The target is a YlxR domain-containing protein from an unclassified Arthrobacter.

Target sequence: MAAQDSSAHAELTLPNPAVRTCIGCRKATARDQLIRLVRSTNGTGETVALVDVQARMPGRGAWLHPGLECWRLAIKRRAIGRALPGVTNVHAVELFAEEGLPTQA

Starting minibinder: NLFEGMSKKEIIRILDKLYDIAFELGLKDEADAVFDAFYIEDRPSKEKMQIVYEMFMELIRRKLQ

In silico complex, binder last:
């Protein structure tokens, strides 16, 4: 029986690494069209969500469309904390949403 | 089910460790996609957690071959 499961696992469809799901609207989107958030620790030891515009920071990520609707949904629904366990502070994400879309990309 | 008798908190810790292993093996985009596809909004069911576990194990197995 394990051999049949191994065959199924060998054919297990792994997710496309170029696609992400926006945590605001929950629609699958090309990774390059989303802004990455990443978990970090600030100077007081608090776990925070940061905006990783270049998508190069290490650690577990979460993704959002670059539009206020998706950012507001994620904040209102507390989706950032679910996607990035341990995050209790999303001030950097809120400030980024207030300042509009990033001018660097 | 591999996780019968385990709390969801214990299972989440295991999955987070597997993510870290995959990341250290250079599989960041693949590991992110695994969590993104199955683990995005809510605490997953144990059945969903087992699928995520199996995906991480397959990623790691392929890399270590």
């Amino acid at each position: 029986m394990a051999a049949q499961d191994s065959s199924a696992h060998a054919e297990l469809t792994l997710p496309n690494p170029a696609v992400r799901t926006c945590i605001g609207c929950r629609k699958a989107t090309a990774r390059d069209q989303l802004i990455r958030l990443v978990r970090s620790t600030n100077g007081t030891g608090e776990t925070v969500a940061l905006v990783d515009v270049q998508a190069r920071m290490p650690g577990r990520g979460a993704w959002l469309h670059p539009g206020l609707e998706c950012w507001r949904l994620a904040i209102k629904r507390r989706a950032i904390g679910r996607a990035l366990p341990g995050v209790t502070n999303v001030h950097a994400v809120e400030l980024f949403a207030e300042e509009g879309l990033p001018t660097q990309a | 089910n591999l996780f019968e008798g385990m709390s969801k908190k214990e299972i989440i810790r295991i999955l987070d460790k597997l993510y870290d292993i995959a990341f250290e093996l250079g599989l960041k985009d693949e590991a992110d996609a695994v969590f993104d596809a199955f683990y995005i909004e809510d605490r997953p069911s144990k059945e969903k957690m087992q699928i995520v576990y199996e995906m991480f194990m397959e990623l790691i197995r392929r890399k270590l071959q």

All structures and binding effects here are predictions, obtained by scoring modelled interfaces rather than by measurement.

## Round 1: F23W+D36N

F23W+D36N is superior to the starting design by the score and becomes the current lead. In helix 1, binder Trp23 rests on target Pro58, as phenylalanine did. In helix 2, binder Asn36 gives up aspartate's hydrogen bond to the side chain of target Thr21, keeps the one to its backbone, and adds packing on target Trp63. A neutral amide may suit that aromatic neighbour, but neither edit can be credited alone.

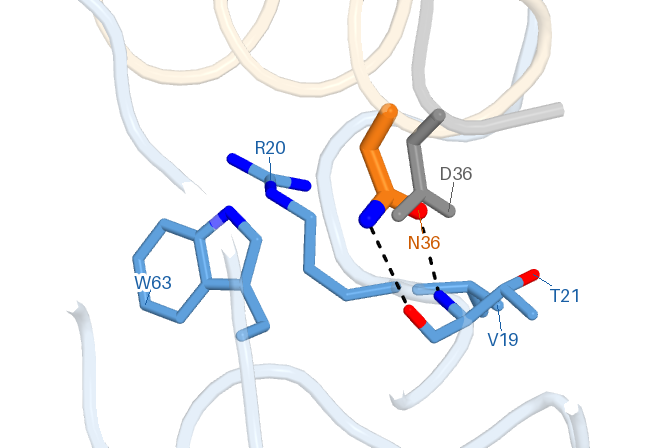
D36N is shown near target Arg20, Thr21 and Trp63, with the old side chain gray, the new one orange and target residues blue. In every panel, a dashed line is a polar contact in that particular model; only those that persist from model to model count as bonds in the text.

## Round 2: K28D+I40Y

K28D+I40Y scores as inferior to the current lead and is dropped. Binder Asp28 removes a positive charge near target Arg36, but also lysine's hydrogen bond to the target Ala55 backbone. In the binder's loop, Tyr40 keeps target Thr21 while trading Ile23 for Arg26, and binder Asn36 loses target Trp63. These losses may outweigh any relief of repulsion.

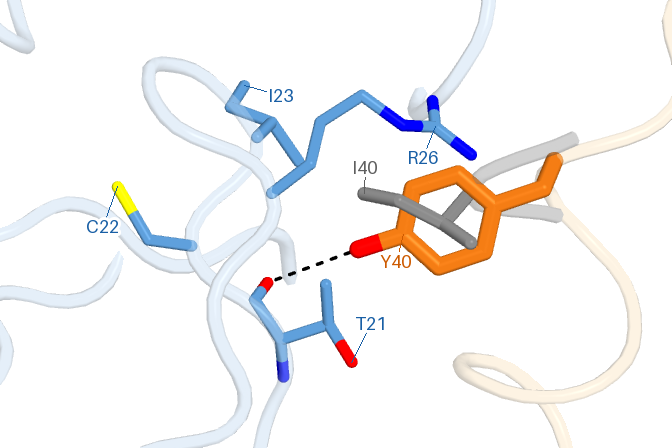
I40Y is shown with target Thr21, Ile23 and Arg26.

## Round 3: D32N+R62I

By the score, D32N+R62I is inferior, so the current lead stays. Binder Asn32 still lies against target Trp63 but lacks the charge for aspartate's salt bridge to target Arg36. Binder position 62, in helix 3, only grazes the target either way, while binder Ala37 loses target Pro15. The missing salt bridge is a plausible cause.

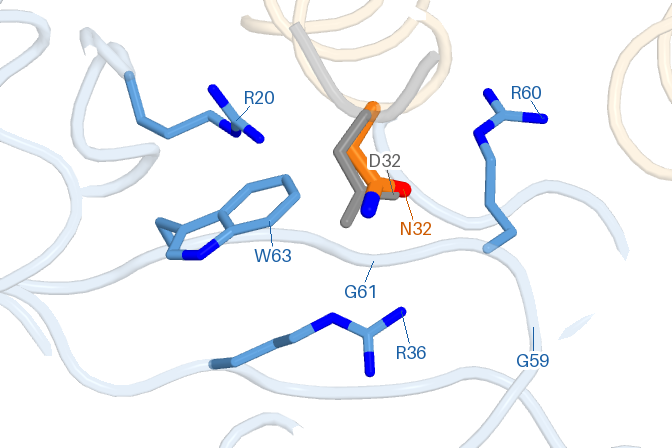
D32N appears among target Arg20, Arg36 and Trp63.

## Round 4: Y39M+E41D

Y39M+E41D proves superior by the score, and both loop edits carry forward. Where binder Tyr39 packed against target Arg60, Met39 hydrogen-bonds to it through its own backbone. Binder Glu41 hardly met target Arg26, whereas Asp41 forms a salt bridge, perhaps because the shorter side chain positions the charge better. Binder Ile40 also gains target Ala83, and binder Ala33 loosens from target Pro15. The contributions cannot be separated.

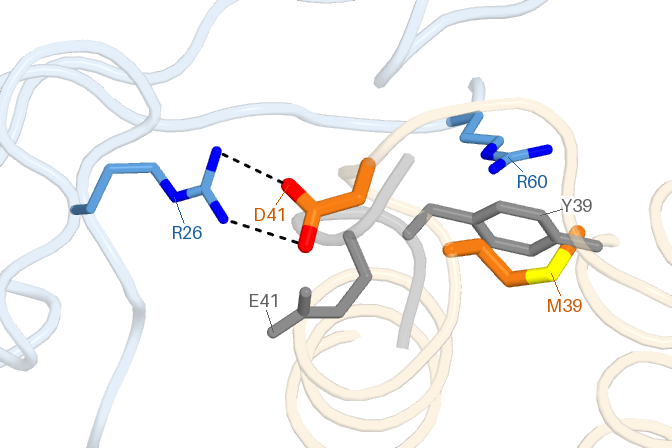
Y39M and E41D are drawn with target Arg26 and Arg60.

## Round 5: I40K+M55L

I40K+M55L is far inferior by the score and is discarded. In the current lead, binder Ile40 packs against target Thr21, Ile23 and Ala83, and binder Met55, in helix 3, against target Leu12, Leu14 and Pro15. The variant has no reliable placement, so its contacts are unknown. Putting a charged lysine on a largely nonpolar patch is one possible problem.

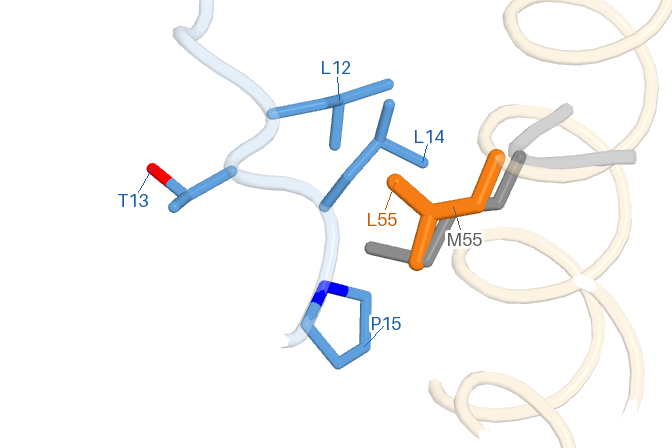
M55L is shown beside target Leu12, Leu14 and Pro15.

## Round 6: A33W+D41N

The score rates A33W+D41N as far inferior to the current lead. Binder Ala33 only brushes target Pro15, Asn16, Pro17 and Arg20; Trp33 packs against them and hydrogen-bonds to the Asn16 backbone. However, binder Glu30 loses target Pro17, and binder Val34 and Ala37 lose target Pro15, suggesting that the bulky ring displaces its neighbours. Binder Asn41 also reduces the salt bridge with target Arg26 to a hydrogen bond. New contacts must be weighed against those lost around them.

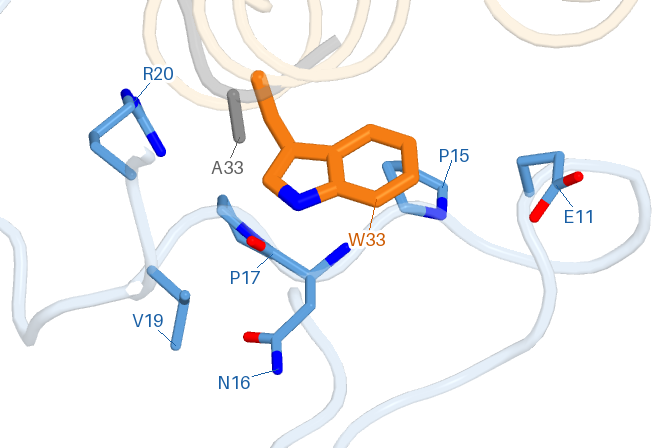
A33W is drawn with target Pro15, Asn16, Pro17 and Arg20.

## Round 7: D32L+A37M

D32L+A37M comes out far inferior by the score and is not kept. No dependable complex is predicted. Leucine cannot reproduce the salt bridge from binder Asp32 to target Arg36, and methionine may be too large where binder Ala37 meets target Pro15. Together with round 3, this suggests a need for charge at position 32, although neither round isolates it.

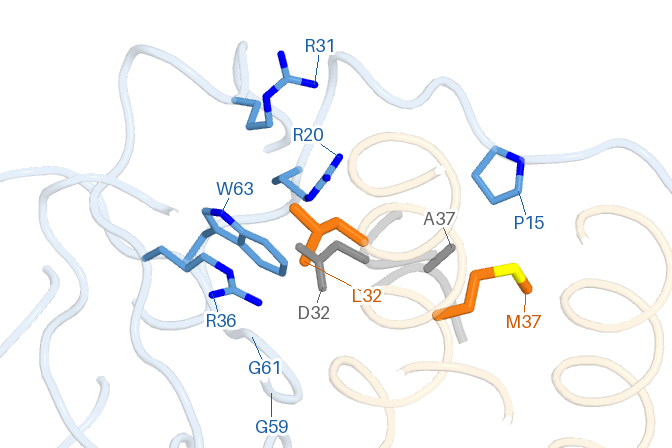
D32L and A37M are laid onto the earlier design's pose near target Pro15, Arg36 and Trp63.

## Round 8: D16A+F35L

With D16A+F35L, the design is far inferior by the score, leaving the current lead in place. Beforehand, binder Asp16 in helix 1 pairs with target Arg39, and binder Phe35 in helix 2 lies against target Arg60. The variant cannot be placed with confidence. Losing either the salt bridge or the flat ring, a good packing partner for arginine, could be responsible.

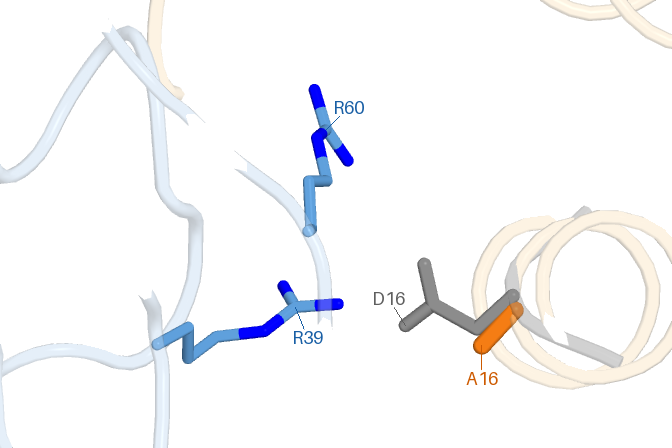
D16A is overlaid on the earlier design's pose beside target Arg39 and Arg60.

## Round 9: A33P+I40M

A33P+I40M scores as far inferior and is set aside. Its position on the target is uncertain, so any explanation rests on chemistry. Binder Ala33 makes only light contact, but it sits within helix 2, which proline may distort. Flexible methionine may also fit target Thr21, Ile23 and Ala83 less well than the binder's branched Ile40.

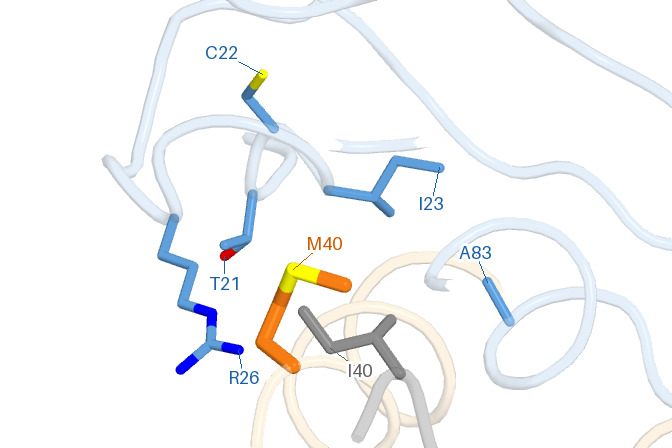
I40M appears with target Thr21, Ile23 and Ala83.

## Round 10: Y19S+N36D

Y19S+N36D is inferior by the score, and neither edit is retained. Binder Tyr19, in helix 1, hydrogen-bonds to target Arg36 and the Gly59 backbone and packs against Gly59 and Arg60; the small serine makes no lasting contact. Binder Asp36 regains its bond to the target Thr21 side chain but loses Trp63. Elsewhere, binder Trp23 gains target Arg36, binder Lys28 leaves it, and binder Glu30 loses target Pro17. Removing tyrosine looks costly, though the reversal at 36 may contribute.

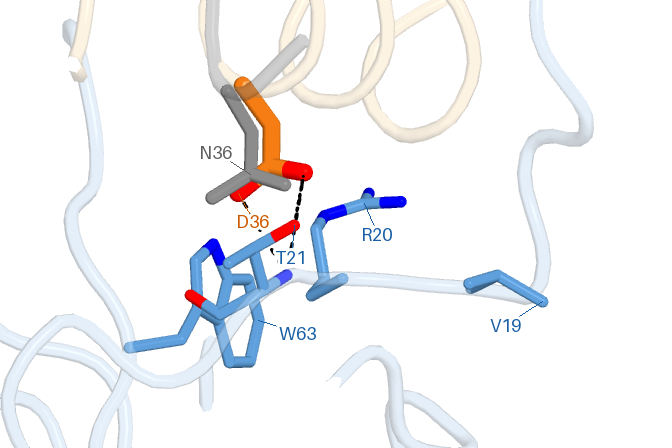
N36D is shown near target Arg20, Thr21 and Trp63.

## Round 11: F38W+I40R

By the score, F38W+I40R is far inferior to the current lead. Binder Phe38 skims target Pro15, and Trp38 finds no stable partner. Binder Arg40 keeps only target Thr21 of isoleucine's contacts, and the salt bridge from binder Asp41 to target Arg26 disappears. An added positive charge may disturb that neighbouring pair.

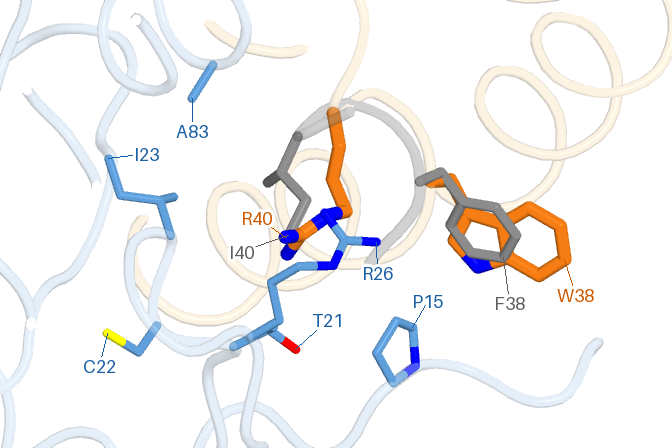
I40R and F38W are drawn with target Pro15, Thr21, Ile23 and Arg26.

## Round 12: Y19Q+A33L

Y19Q+A33L turns out far inferior by the score and is dropped. There is no trustworthy bound arrangement to inspect. Glutamine lacks the ring that binder Tyr19 sets against target Gly59 and Arg60, and binder Leu33 may crowd the stretch around target Pro15. Tryptophan, proline and leucine at 33 all accompany large setbacks, though always with a second edit.

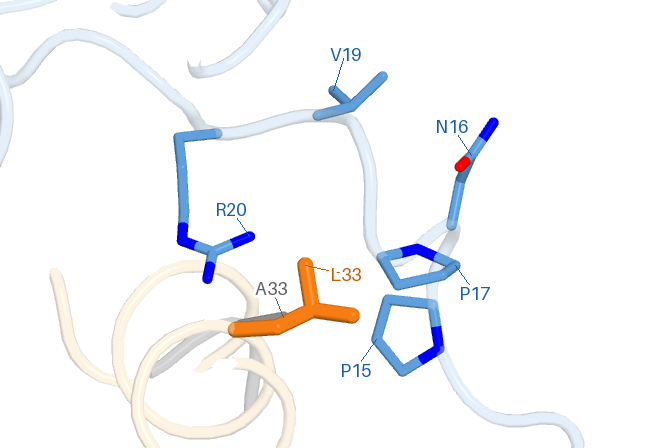
A33L is shown beside target Pro15, Asn16, Pro17 and Arg20.

## Round 13: D42G

D42G alone is superior by the score and joins the current lead. Binder Asp42 packed against target Arg82, whereas Gly42 forms a backbone-to-backbone hydrogen bond with it. Binder Ile40 loses target Ala83 in the process. Glycine's conformational freedom probably lets the loop present its backbone, so even an acid beside an arginine can be worth replacing.

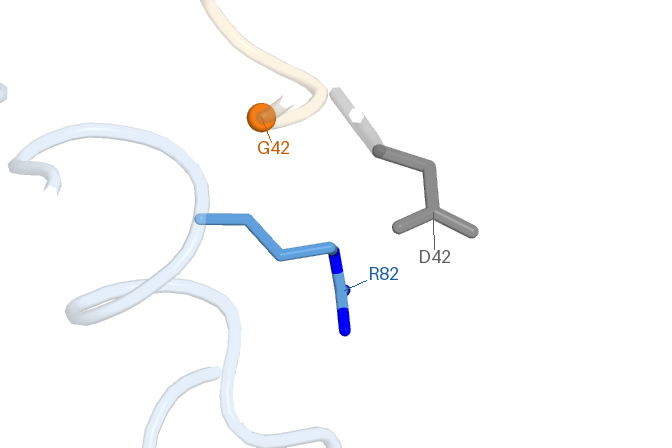
D42G is drawn next to target Arg82.

## Round 14: D20L+R43I

The score rates D20L+R43I as superior, making it the current lead. In the loop, binder Arg43 had no consistent partner, but Ile43 packs against target Pro85, a natural match between nonpolar groups. Binder position 20, in helix 1, holds no persistent contact before or after, so contacts cannot explain any share it has in the gain.

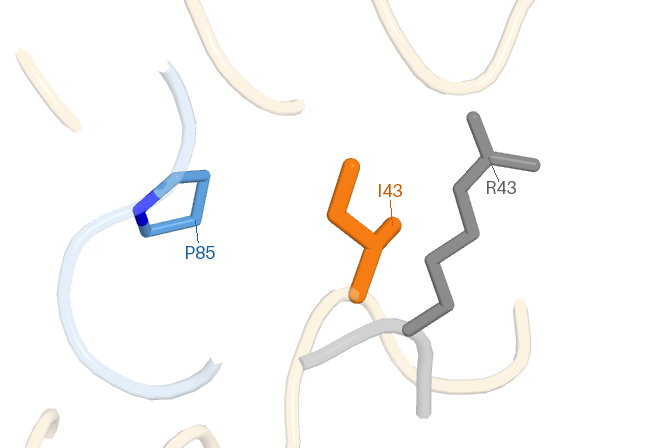
R43I appears beside target Pro85.

## Round 15: I40V

I40V is inferior by the score, so isoleucine stays. Binder Ile40 now reaches target Thr21, Ile23 and Arg26, while valine, one carbon smaller, keeps only Ile23. Binder Ala33 also loses its packing on target Pro15. Because this edit stands alone, it suggests that position 40 needs reach as well as nonpolar branching.

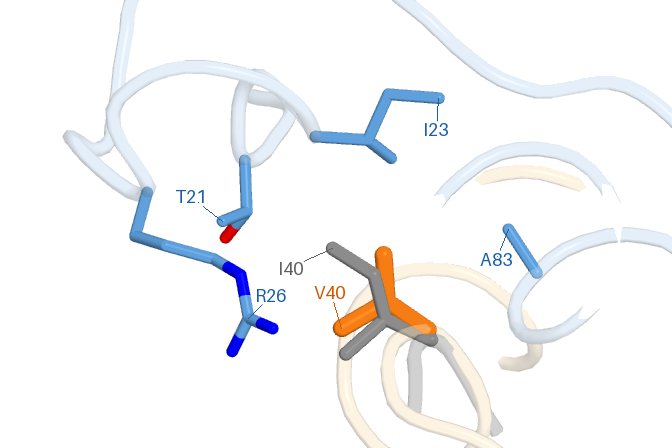
I40V is shown with target Thr21, Ile23 and Arg26.

## Round 16: I12T+M55Q

I12T+M55Q is about level by the score, and the current lead is unchanged. Binder Thr12 just grazes target Arg60, where isoleucine had no regular contact. Binder Gln55 keeps methionine's packing on target Leu14 and exchanges Pro15 for a hydrogen bond to the target Thr13 backbone, while binder Arg62 gains target Leu14. The gains and losses may cancel.

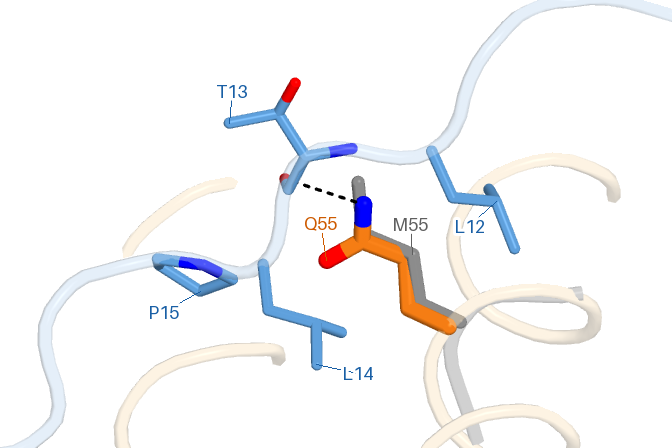
M55Q is drawn with target Thr13, Leu14 and Pro15.

## The resulting design

The best design overall is that of round 14, carrying D20L+F23W+D36N+Y39M+E41D+D42G+R43I. It is far superior to the start by the score, and its interface is predicted with confidence.

Final sequence: NLFEGMSKKEIIRILDKLYLIAWELGLKDEADAVFNAFMIDGIPSKEKMQIVYEMFMELIRRKLQ

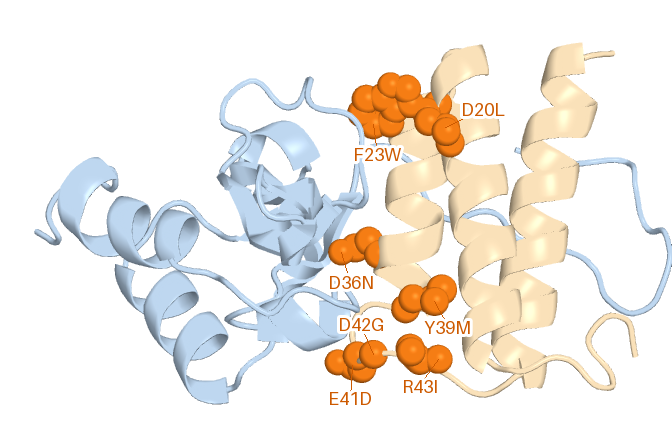
The whole final complex is shown with the target pale blue, the binder pale orange and side chains that differ from the start as orange spheres.

The predictions favor binder acids facing the target's arginines: Asp16 for Arg39 and Arg60, Asp29 for Arg31, Asp32 for Arg36, and Asp41 for Arg26. They also favor aromatic rings at binder positions 19, 23 and 35 along target Met57 to Arg60, and binder Asn36 against target Thr21 and Trp63. Binder Ala33 and Ala37 appear best kept small beside target Pro15, while binder Met55 and Leu59 cover target Leu14, with glutamine apparently tolerated at 55.

In the binder's loop, the preferred residues are Ile40 against target Thr21, Ile23 and Arg26, Gly42 for the backbone bond to target Arg82, and a nonpolar Ile43 on target Pro85. Only the preferences at 40 and 42 rest on single edits. With that caution, the predictions argue against neutralizing the paired acids, removing the rings at 19 and 35, enlarging the alanines at 33 and 37, or putting anything shorter, bulkier or positively charged at 40.